Client: The binder covers a mostly helical surface of a bacterial anti-sigma factor antagonist, where hydrophobic side chains lie among polar and charged ones.

The target sequence is: MLTISSAPQGNSLVIALAGRIDAANAKNLEQYCLEQIDGGAIRLIFDFTAVNYISSAALRVFLVIAKRLNSLQGSVKLCALNTLLRDVFDISGFAKLFVITATVQEAL

The starting minibinder, 76 residues long, is: MPPEEMARVRALHKEVKRLARMVMDLASKNDSAMARKIYYLAKYQHDVADILDDEEILKDVVKKAERMLNKLKAAQ

Structure prediction before any mutation:
């Protein structure tokens, strides 16, 4: 189960994710983000503090969103990945495609 | 992307998937927590390799897969 919430901080929209990001909820996450972008948010920060799992299918969502925001001269940053999730991003080569910070404050 | 550069990238996609499958196969024969984690990581490499278009990133992924394979062999 995945819980998604968001709040503006500075010029960014911080999207807090909680639980598991998998194939069952990847489309819901993508739709949520696209709605925020359609509403004008162009600097997204994903807070992974409460995320304990991400599937390979869900990784594609972040690339789709990043490409959409780059076309709008916006940005995507990821923060607060736990050790296992950081290992996933490192081993797959994904860590080199994103700005990843330890905390939300560092991403602002 | 030039055709010859694209061909090198596609060859690296195949190499990542080949190595990742070898890692998964060997990891599946080991009941340890370490082997289960390595299986999980290799499945990611396998499933997302073709999303990557950067030759240097893909070469690094190949090296990481080789290190995982060697770690499993050392644990036998």
């Amino acid at each position: 189960m995945l819980t998604i919430s968001s709040a503006p901080q500075g010029n960014s929209l911080v999207i807090a994710l909680a639980g598991r990001i998998d194939a069952a909820n990847a489309k819901n996450l993508e739709q949520y983000c696209l709605e925020q972008i359609d509403g004008g948010a162009i600097r997204l920060i994903f807070d992974f503090t409460a995320v304990n799992y991400i599937s390979s299918a869900a990784l594609r969502v972040f690339l789709v969103i990043a490409k959409r925001l780059n076309s709008l001269q916006g940005s995507v940053k990821l923060c607060a990945l736990n050790t296992l999730l950081r290992d996933v991003f490192d081993i797959s080569g994904f860590a080199k495609l994103f700005v990843i910070t330890a905390t939300v404050q560092e991403a602002l | 992307m030039p055709p010859e550069e694209m061909a090198r990238v596609r060859a690296l996609h195949k190499e990542v998937k080949r190595l990742a499958r070898m890692v998964m196969d060997l990891a599946s024969k080991n009941d340890s927590a370490m082997a289960r984690k390595i299986y999980y990581l290799a499945k990611y490499q396998h499933d997302v390799a073709d999303i990557l278009d950067d030759e240097e990133i893909l070469k690094d992924v190949v090296k990481k897969a080789e290190r995982m394979l060697n770690k499993l062999k050392a644990a036998q």

How do the two fit together?

Consultant: Every structure and outcome here is a computational prediction, and none comes from an assay. The binder uses its second and third helices. Helix 2 lies across target Leu84, Val88, Ile91, Leu59 and Phe94, with polar contacts to target residues including Asp87, Ser56 and Arg60. Helix 3 runs alongside, meeting the target between Asp90 and Lys96.

Client: Take the binder mutations in turn, each made on the best design so far, the incumbent. What does R67E do?

Consultant: Predicted affinity is essentially unchanged. Binder position 67, on helix 3, makes no lasting contact with the target as either arginine or glutamate, which probably explains why reversing its charge matters so little. The starting design remains the incumbent.

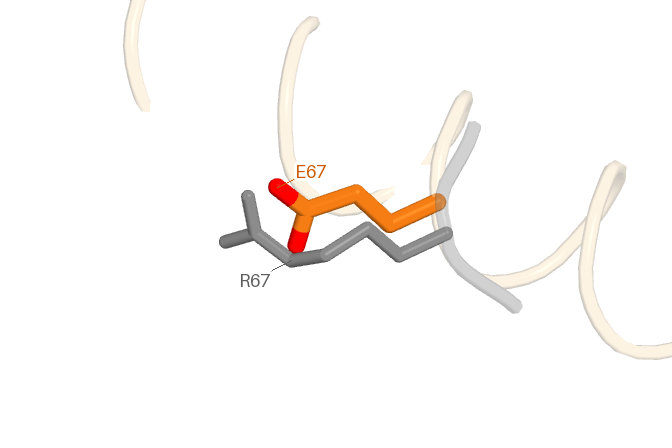
Close-up of R67E, with the old side chain gray and the new one orange; target residues, blue in these close-ups, are too distant to appear here. Dashes in these pictures mark polar contacts in a single prediction; the discussion ignores those that don't recur across predictions.

Client: What about Q45G with V61P?

Consultant: That design comes out far behind in the prediction. Binder Gln45, on helix 2, rests against target Ile91 and hydrogen-bonds to its backbone, while binder Val61, on helix 3, only grazes target Ile91, Ser92 and Gly93. The mutant cannot be placed reliably on the target. Glycine removes the hydrogen-bonding side chain, and both glycine and proline tend to destabilize helices, so either could be responsible.

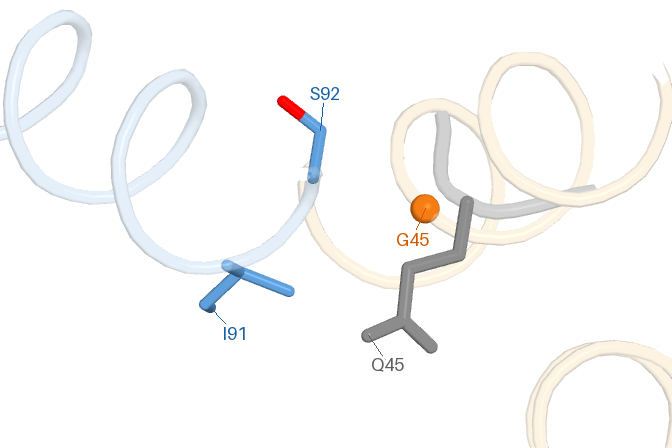
The Q45G mutation beside target Ile91 and Ser92.

Client: How does I51L fare?

Consultant: Predicted affinity is higher, and this design becomes the incumbent. Binder Ile51, at the end of helix 2, lies against target Arg60, Leu63 and Phe94. Leucine keeps the contacts with Arg60 and Phe94, while binder Asp50 loses its salt bridge to target Arg60. The contacts alone don't explain the gain. Leucine generally suits a helix better than beta-branched isoleucine, which may contribute.

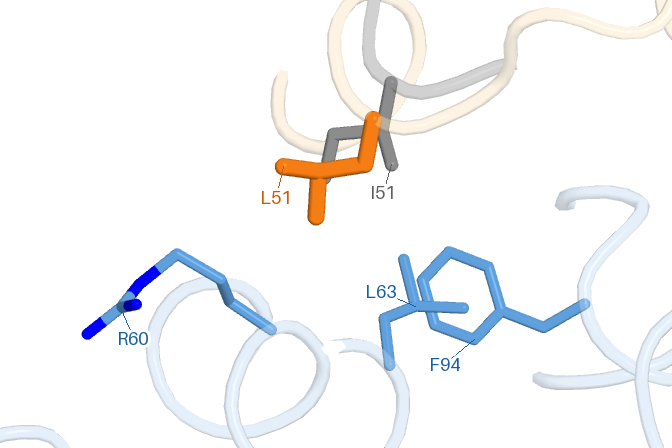
The I51L mutation with target Arg60, Leu63 and Phe94.

Client: With Leu51 in the binder, what happens with D60S?

Consultant: The prediction puts it level with the incumbent, so it isn't kept. Binder Asp60, on helix 3, forms a salt bridge with target Lys96, whereas serine hardly reaches that lysine. The bridge seems to add little, as is common when water competes for surface charges.

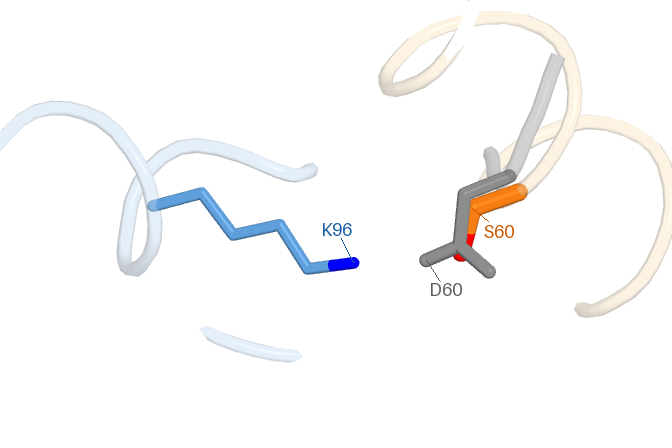
The D60S mutation next to target Lys96.

Client: And D60E, at the same position?

Consultant: Again, predicted affinity holds steady. Glutamate retains the negative charge but only brushes target Lys96, without the salt bridge, and binder Tyr40 loses contact with target Val88. This supports the idea that the bridge is dispensable. The incumbent keeps Asp60.

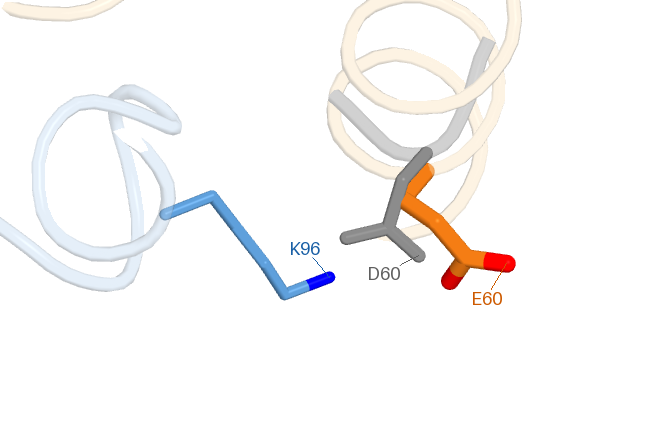
The D60E mutation next to target Lys96.

Client: What if D60I is combined with K64T?

Consultant: Predicted affinity is much lower. Binder Ile60 trades the salt bridge for simple contact with target Lys96. Binder Lys64, also on helix 3, hydrogen-bonds to the backbone of target Asp90 and leans on target Ile91; threonine keeps only the Ile91 contact. Binder Tyr40 again leaves target Val88. Since position 60 tolerates other changes, the lost backbone bond is the likelier cause, though neither mutation is tested alone.

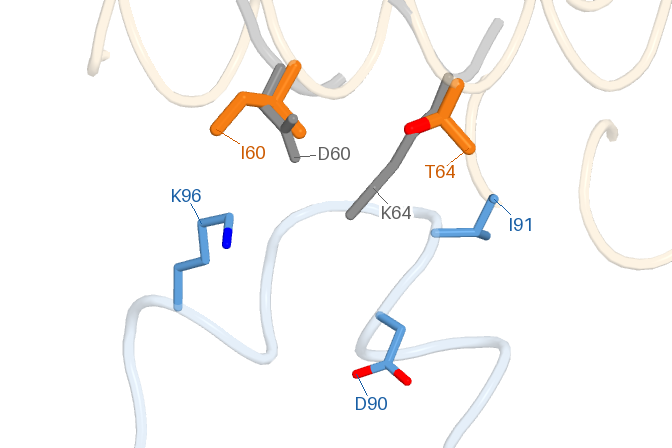
The K64T and D60I mutations with target Asp90, Ile91 and Lys96.

Client: How do Y40W and D47E do together?

Consultant: They roughly tie with the incumbent in the prediction, and neither is carried forward. Both sit on helix 2. Binder Tyr40 covers target Leu84 and Val88, and tryptophan does the same while also reaching target Tyr53. Binder Glu47 preserves the hydrogen bond that aspartate makes to target Ser56. Each replacement retains the original kind of chemistry, which may be why little changes.

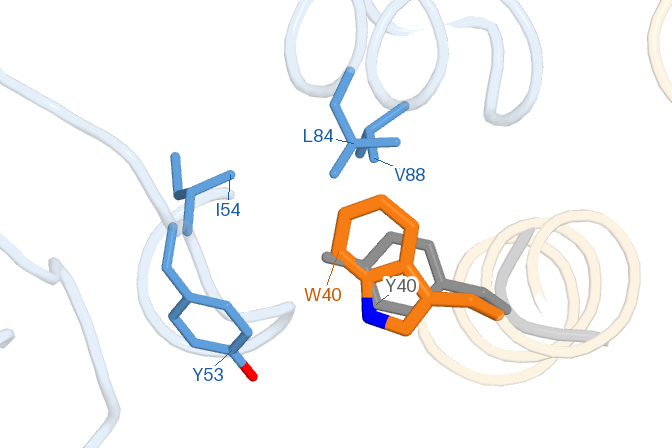
The Y40W mutation among target Tyr53, Ile54, Leu84 and Val88.

Client: What is the result for L41W with D60W?

Consultant: The pair falls far behind in the prediction. In the incumbent, binder Leu41 on helix 2 nestles against target Asp87, Val88 and Ile91, and binder Asp60 pairs with target Lys96. The mutant has no trustworthy bound arrangement, so its contacts are unknown. Tryptophan may be too bulky for the leucine's space, though an effect at position 60 can't be excluded.

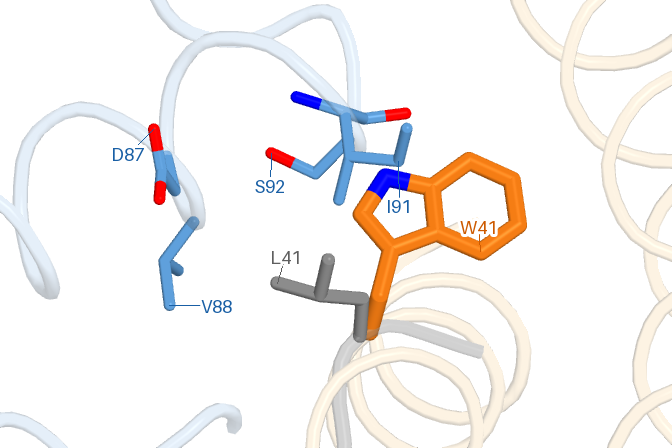
The L41W variant laid onto the incumbent's pose, with target Asp87, Val88, Ile91 and Ser92.

Client: And L41F with L52E?

Consultant: Predicted affinity is far lower here too. Besides replacing binder Leu41, this design changes binder Leu52, in the loop after helix 2, which touches target Phe94. The prediction settles on no dependable placement. A rigid ring could crowd the target helix around Val88, and a carboxylate is a poor partner for phenylalanine, so both mutations are suspects.

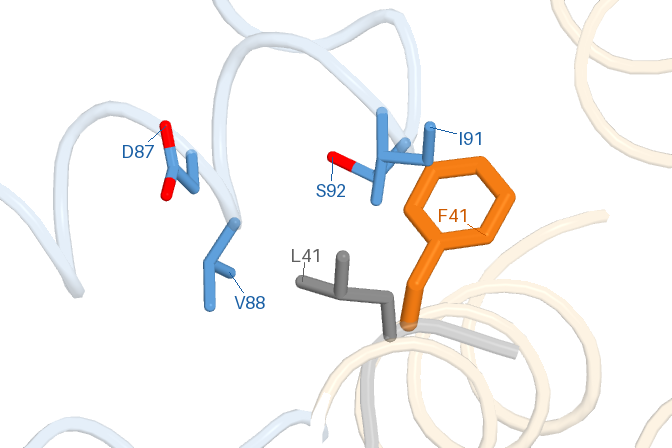
The L41F variant overlaid on the incumbent's pose, beside target Asp87, Val88, Ile91 and Ser92.

Client: Suppose L41F is paired with L52V instead.

Consultant: It still comes out far behind in the prediction, again without a reliable complex. Valine keeps binder position 52 hydrophobic, so a new charge there cannot be the whole explanation. Suspicion falls on the shared L41F, although the shorter valine might also serve target Phe94 poorly.

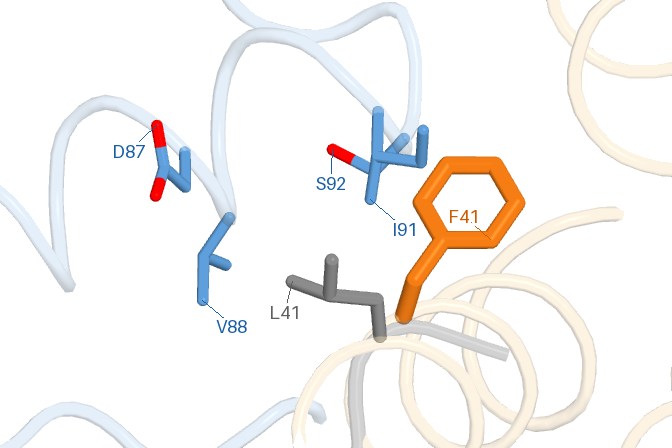
L41F from this design, placed on the incumbent's pose with target Asp87, Val88, Ile91 and Ser92.

Client: What comes of L41W with V48W?

Consultant: Predicted affinity is much lower, and the binder shifts on the target. Binder Val48, on helix 2, contacts target Ser56 and Phe94; tryptophan there spreads over target Leu59, Arg60, Leu63 and Phe94. Binder Trp41 leaves the leucine's site and only skims target Ile91, Ser92 and Gly93. Binder Tyr44 and Gln45 find new contacts, but binder Lys37 loses its salt bridge to target Asp87, and binder Tyr40 leaves target Leu84 and Val88. The added bulk appears to pry that end of helix 2 away.

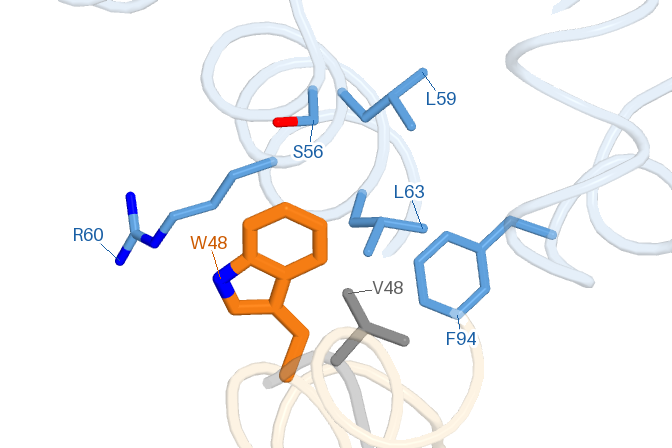
The V48W mutation, with the old binder laid onto the new pose, among target Ser56, Leu59, Arg60, Leu63 and Phe94.

Client: What does D47E do by itself?

Consultant: It makes no real difference to predicted affinity. Aspartate and glutamate at binder position 47 both touch target Ser56 and hydrogen-bond to it, so the site seems to accept a carboxylate of either length. The incumbent still carries only I51L.

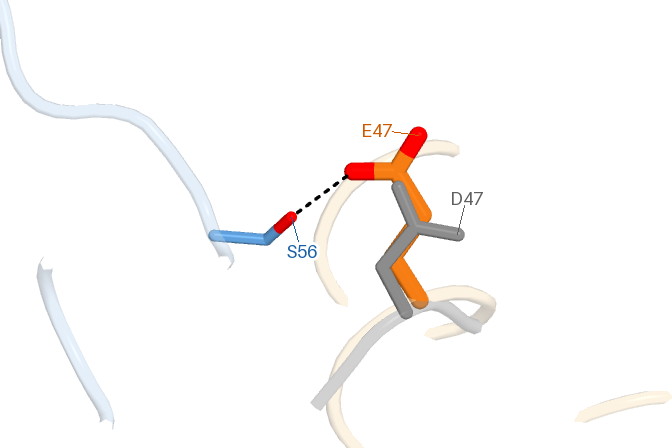
The D47E mutation beside target Ser56.

Client: How about M6R with D53E?

Consultant: The prediction is about the same, and the incumbent stays. Binder position 6 is on helix 1, and position 53 is in the loop between helices 2 and 3. Neither engages the target steadily before or after, which fits the lack of effect.

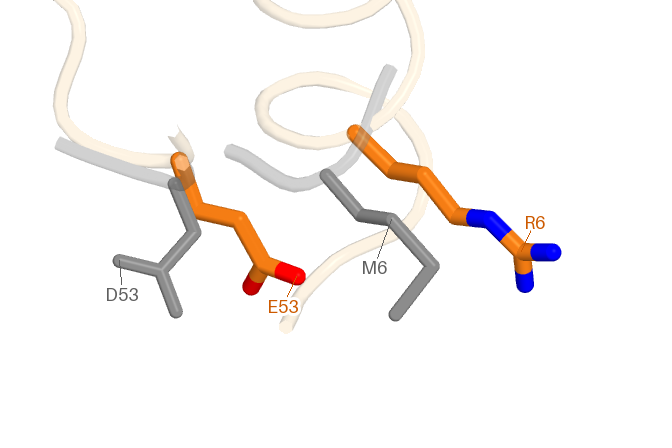
The M6R and D53E mutations, with no target residue near enough to draw.

Client: What about Y39H with Y44F?

Consultant: This design comes out ahead in the prediction, and both helix 2 mutations join the incumbent. Binder position 39 has no persistent target contact either way. Binder Tyr44 lies against target Ile54, Ser55, Ser56, Leu59 and Val88 and hydrogen-bonds to the Ile54 backbone. Phenylalanine keeps the packing but lacks the hydroxyl, and binder Tyr40 now bonds to that backbone instead. A nonpolar side chain may suit position 44 better, but the two mutations' effects can't be separated.

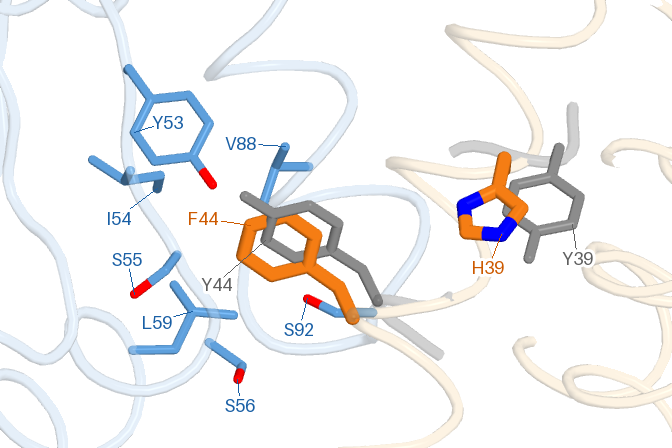
The Y44F and Y39H mutations, with target residues including Ile54, Ser55, Ser56, Leu59 and Val88.

Client: From there, what do Y40F and F44V do?

Consultant: Predicted affinity is higher, making this the new incumbent. Binder Phe40 stays against target Tyr53, Leu84 and Val88, giving up the hydrogen bond to target Ile54. Binder Val44 makes only glancing contact with target Leu59, Val88 and Ser92. Elsewhere, binder Lys64 settles against target Asp90, while binder Lys37 and Leu52 lose touch with target Leu84 and Leu97, respectively. These contacts don't readily explain the gain. A smaller residue at 44 might let the helix seat more comfortably, but neither mutation can be credited alone.

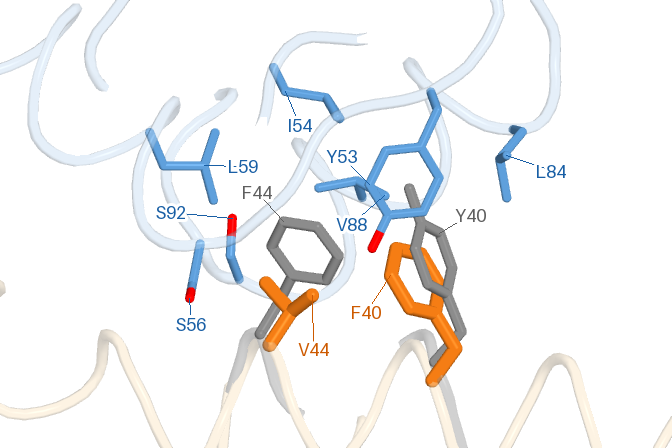
The Y40F and F44V mutations, with target residues including Tyr53, Ile54, Leu59, Leu84 and Val88.

Client: How does L41V compare with that incumbent?

Consultant: It lands far behind in the prediction. Binder Leu41 reaches target Asp87, Val88 and Ile91, whereas valine loses Asp87 and picks up target Ser92. Binder Phe40 moves from target Tyr53 and Leu84 to Ser55, binder Lys37 packs less against Asp87, and binder Val44 draws closer to target Ser56 and Leu59. This mutation isolates position 41. Taken with the aromatic variants, it suggests that the site needs leucine's particular size and shape.

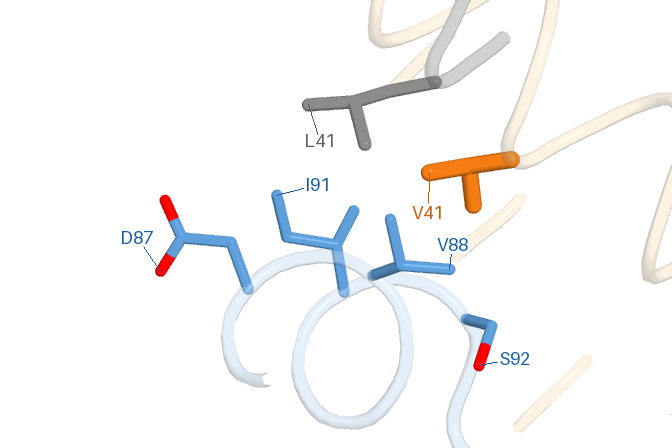
The L41V mutation against target Asp87, Val88, Ile91 and Ser92.

Client: What is the effect of K37L?

Consultant: Predicted affinity is sharply lower. Binder Lys37, on helix 2, lies along target Asp87 and forms a salt bridge with it; leucine has no stable contact with the target. Binder Leu41 also loses Asp87, and binder Phe40 and Val44 rearrange much as they do with L41V. This charge pair probably holds that end of the helix in register.

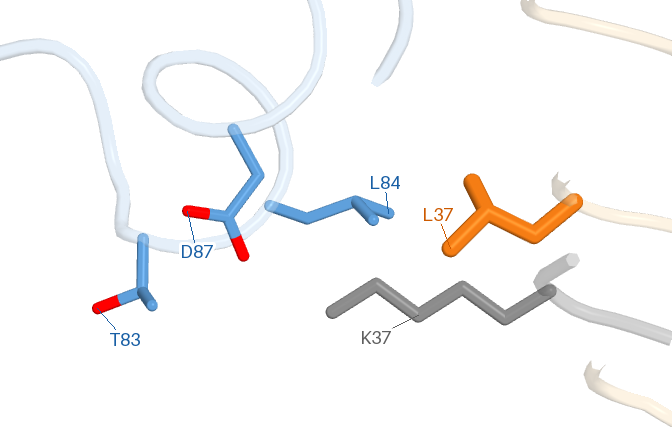
The K37L mutation near target Thr83, Leu84 and Asp87.

Client: And Q45I with M68W?

Consultant: The prediction places it far behind the incumbent. Binder Ile45 still touches target Ile91, but its side chain cannot make glutamine's hydrogen bond to the backbone. Binder position 68, on helix 3, contacts Ile91 as either methionine or tryptophan. Binder Lys37 and Leu41 lose packing against target Asp87, and binder Phe40 against target Leu84. The missing bond is a plausible cause, consistent with the Q45G design, but tryptophan's bulk could matter too.

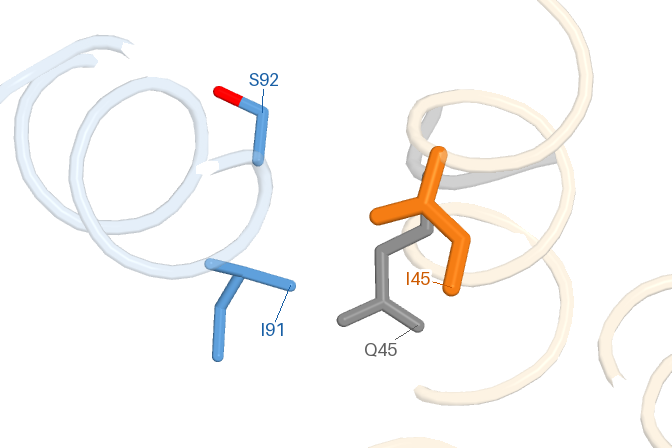
The Q45I mutation beside target Ile91 and Ser92.

Client: What happens with D47M and M68S?

Consultant: Predicted affinity is much lower, so the incumbent stands. Binder Met47 touches target Ser56 without aspartate's hydrogen bond, and binder Ser68 scarcely reaches target Ile91, which methionine covers. Binder Leu52 gains contact with target Gly93, but binder Val48 and Lys64 lose packing against target Leu59 and Asp90, respectively. The lost hydrogen bond, the lost hydrophobic cover, or both could account for the drop.

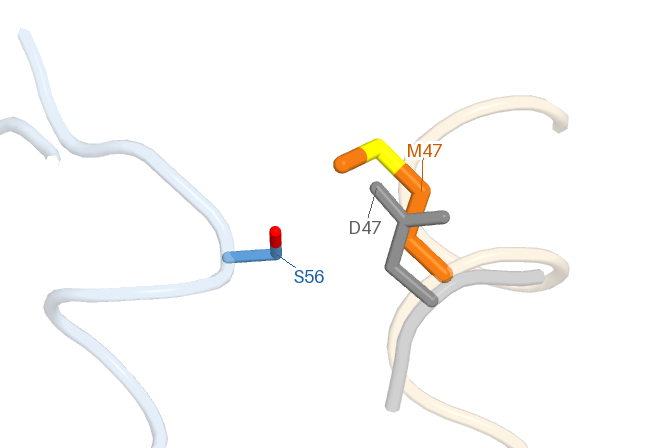
The D47M mutation beside target Ser56.

Client: Which design is best overall?

Consultant: The one carrying Y39H, Y40F, Y44V and I51L relative to the start. Its predicted affinity is far higher than the starting design's, and its interface is modelled with confidence.

Its sequence is: MPPEEMARVRALHKEVKRLARMVMDLASKNDSAMARKIHFLAKVQHDVADLLDDEEILKDVVKKAERMLNKLKAAQ

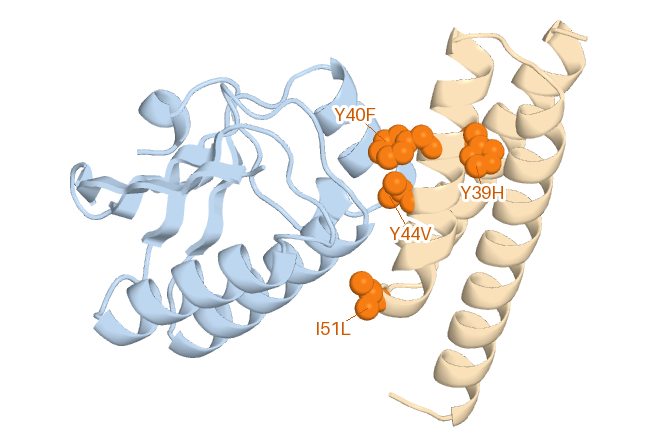
The whole final complex, with the target pale blue, the binder pale orange and the side chains that differ from the start as orange spheres.

Client: So what does this target want from a binder?

Consultant: The predictions favor a closely fitted hydrophobic stripe along helix 2. Binder Leu41 meets target Val88 and Ile91, an aromatic ring at binder position 40 covers target Tyr53 and Leu84, and binder Val48, Leu51 and the loop's Leu52 gather around target Phe94. Leucine is preferred to isoleucine at binder position 51, and position 44 needs neither a hydroxyl nor a ring when Phe40 is present.

Around that stripe, they favor specific polar partners, most clearly binder Lys37 opposite target Asp87. Paired mutations suggest, less firmly, keeping binder Gln45 and Lys64 for hydrogen bonds to the target backbone, a carboxylate at binder position 47 for target Ser56, and binder Met68 over target Ile91. Binder positions 6, 53 and 67 tolerate the changes tried, and the salt bridge from position 60 appears optional.

The predictions argue against a shorter or an aromatic side chain at binder position 41, against replacing those polar partners with hydrophobic residues, and probably against glycine or proline within the binding helices.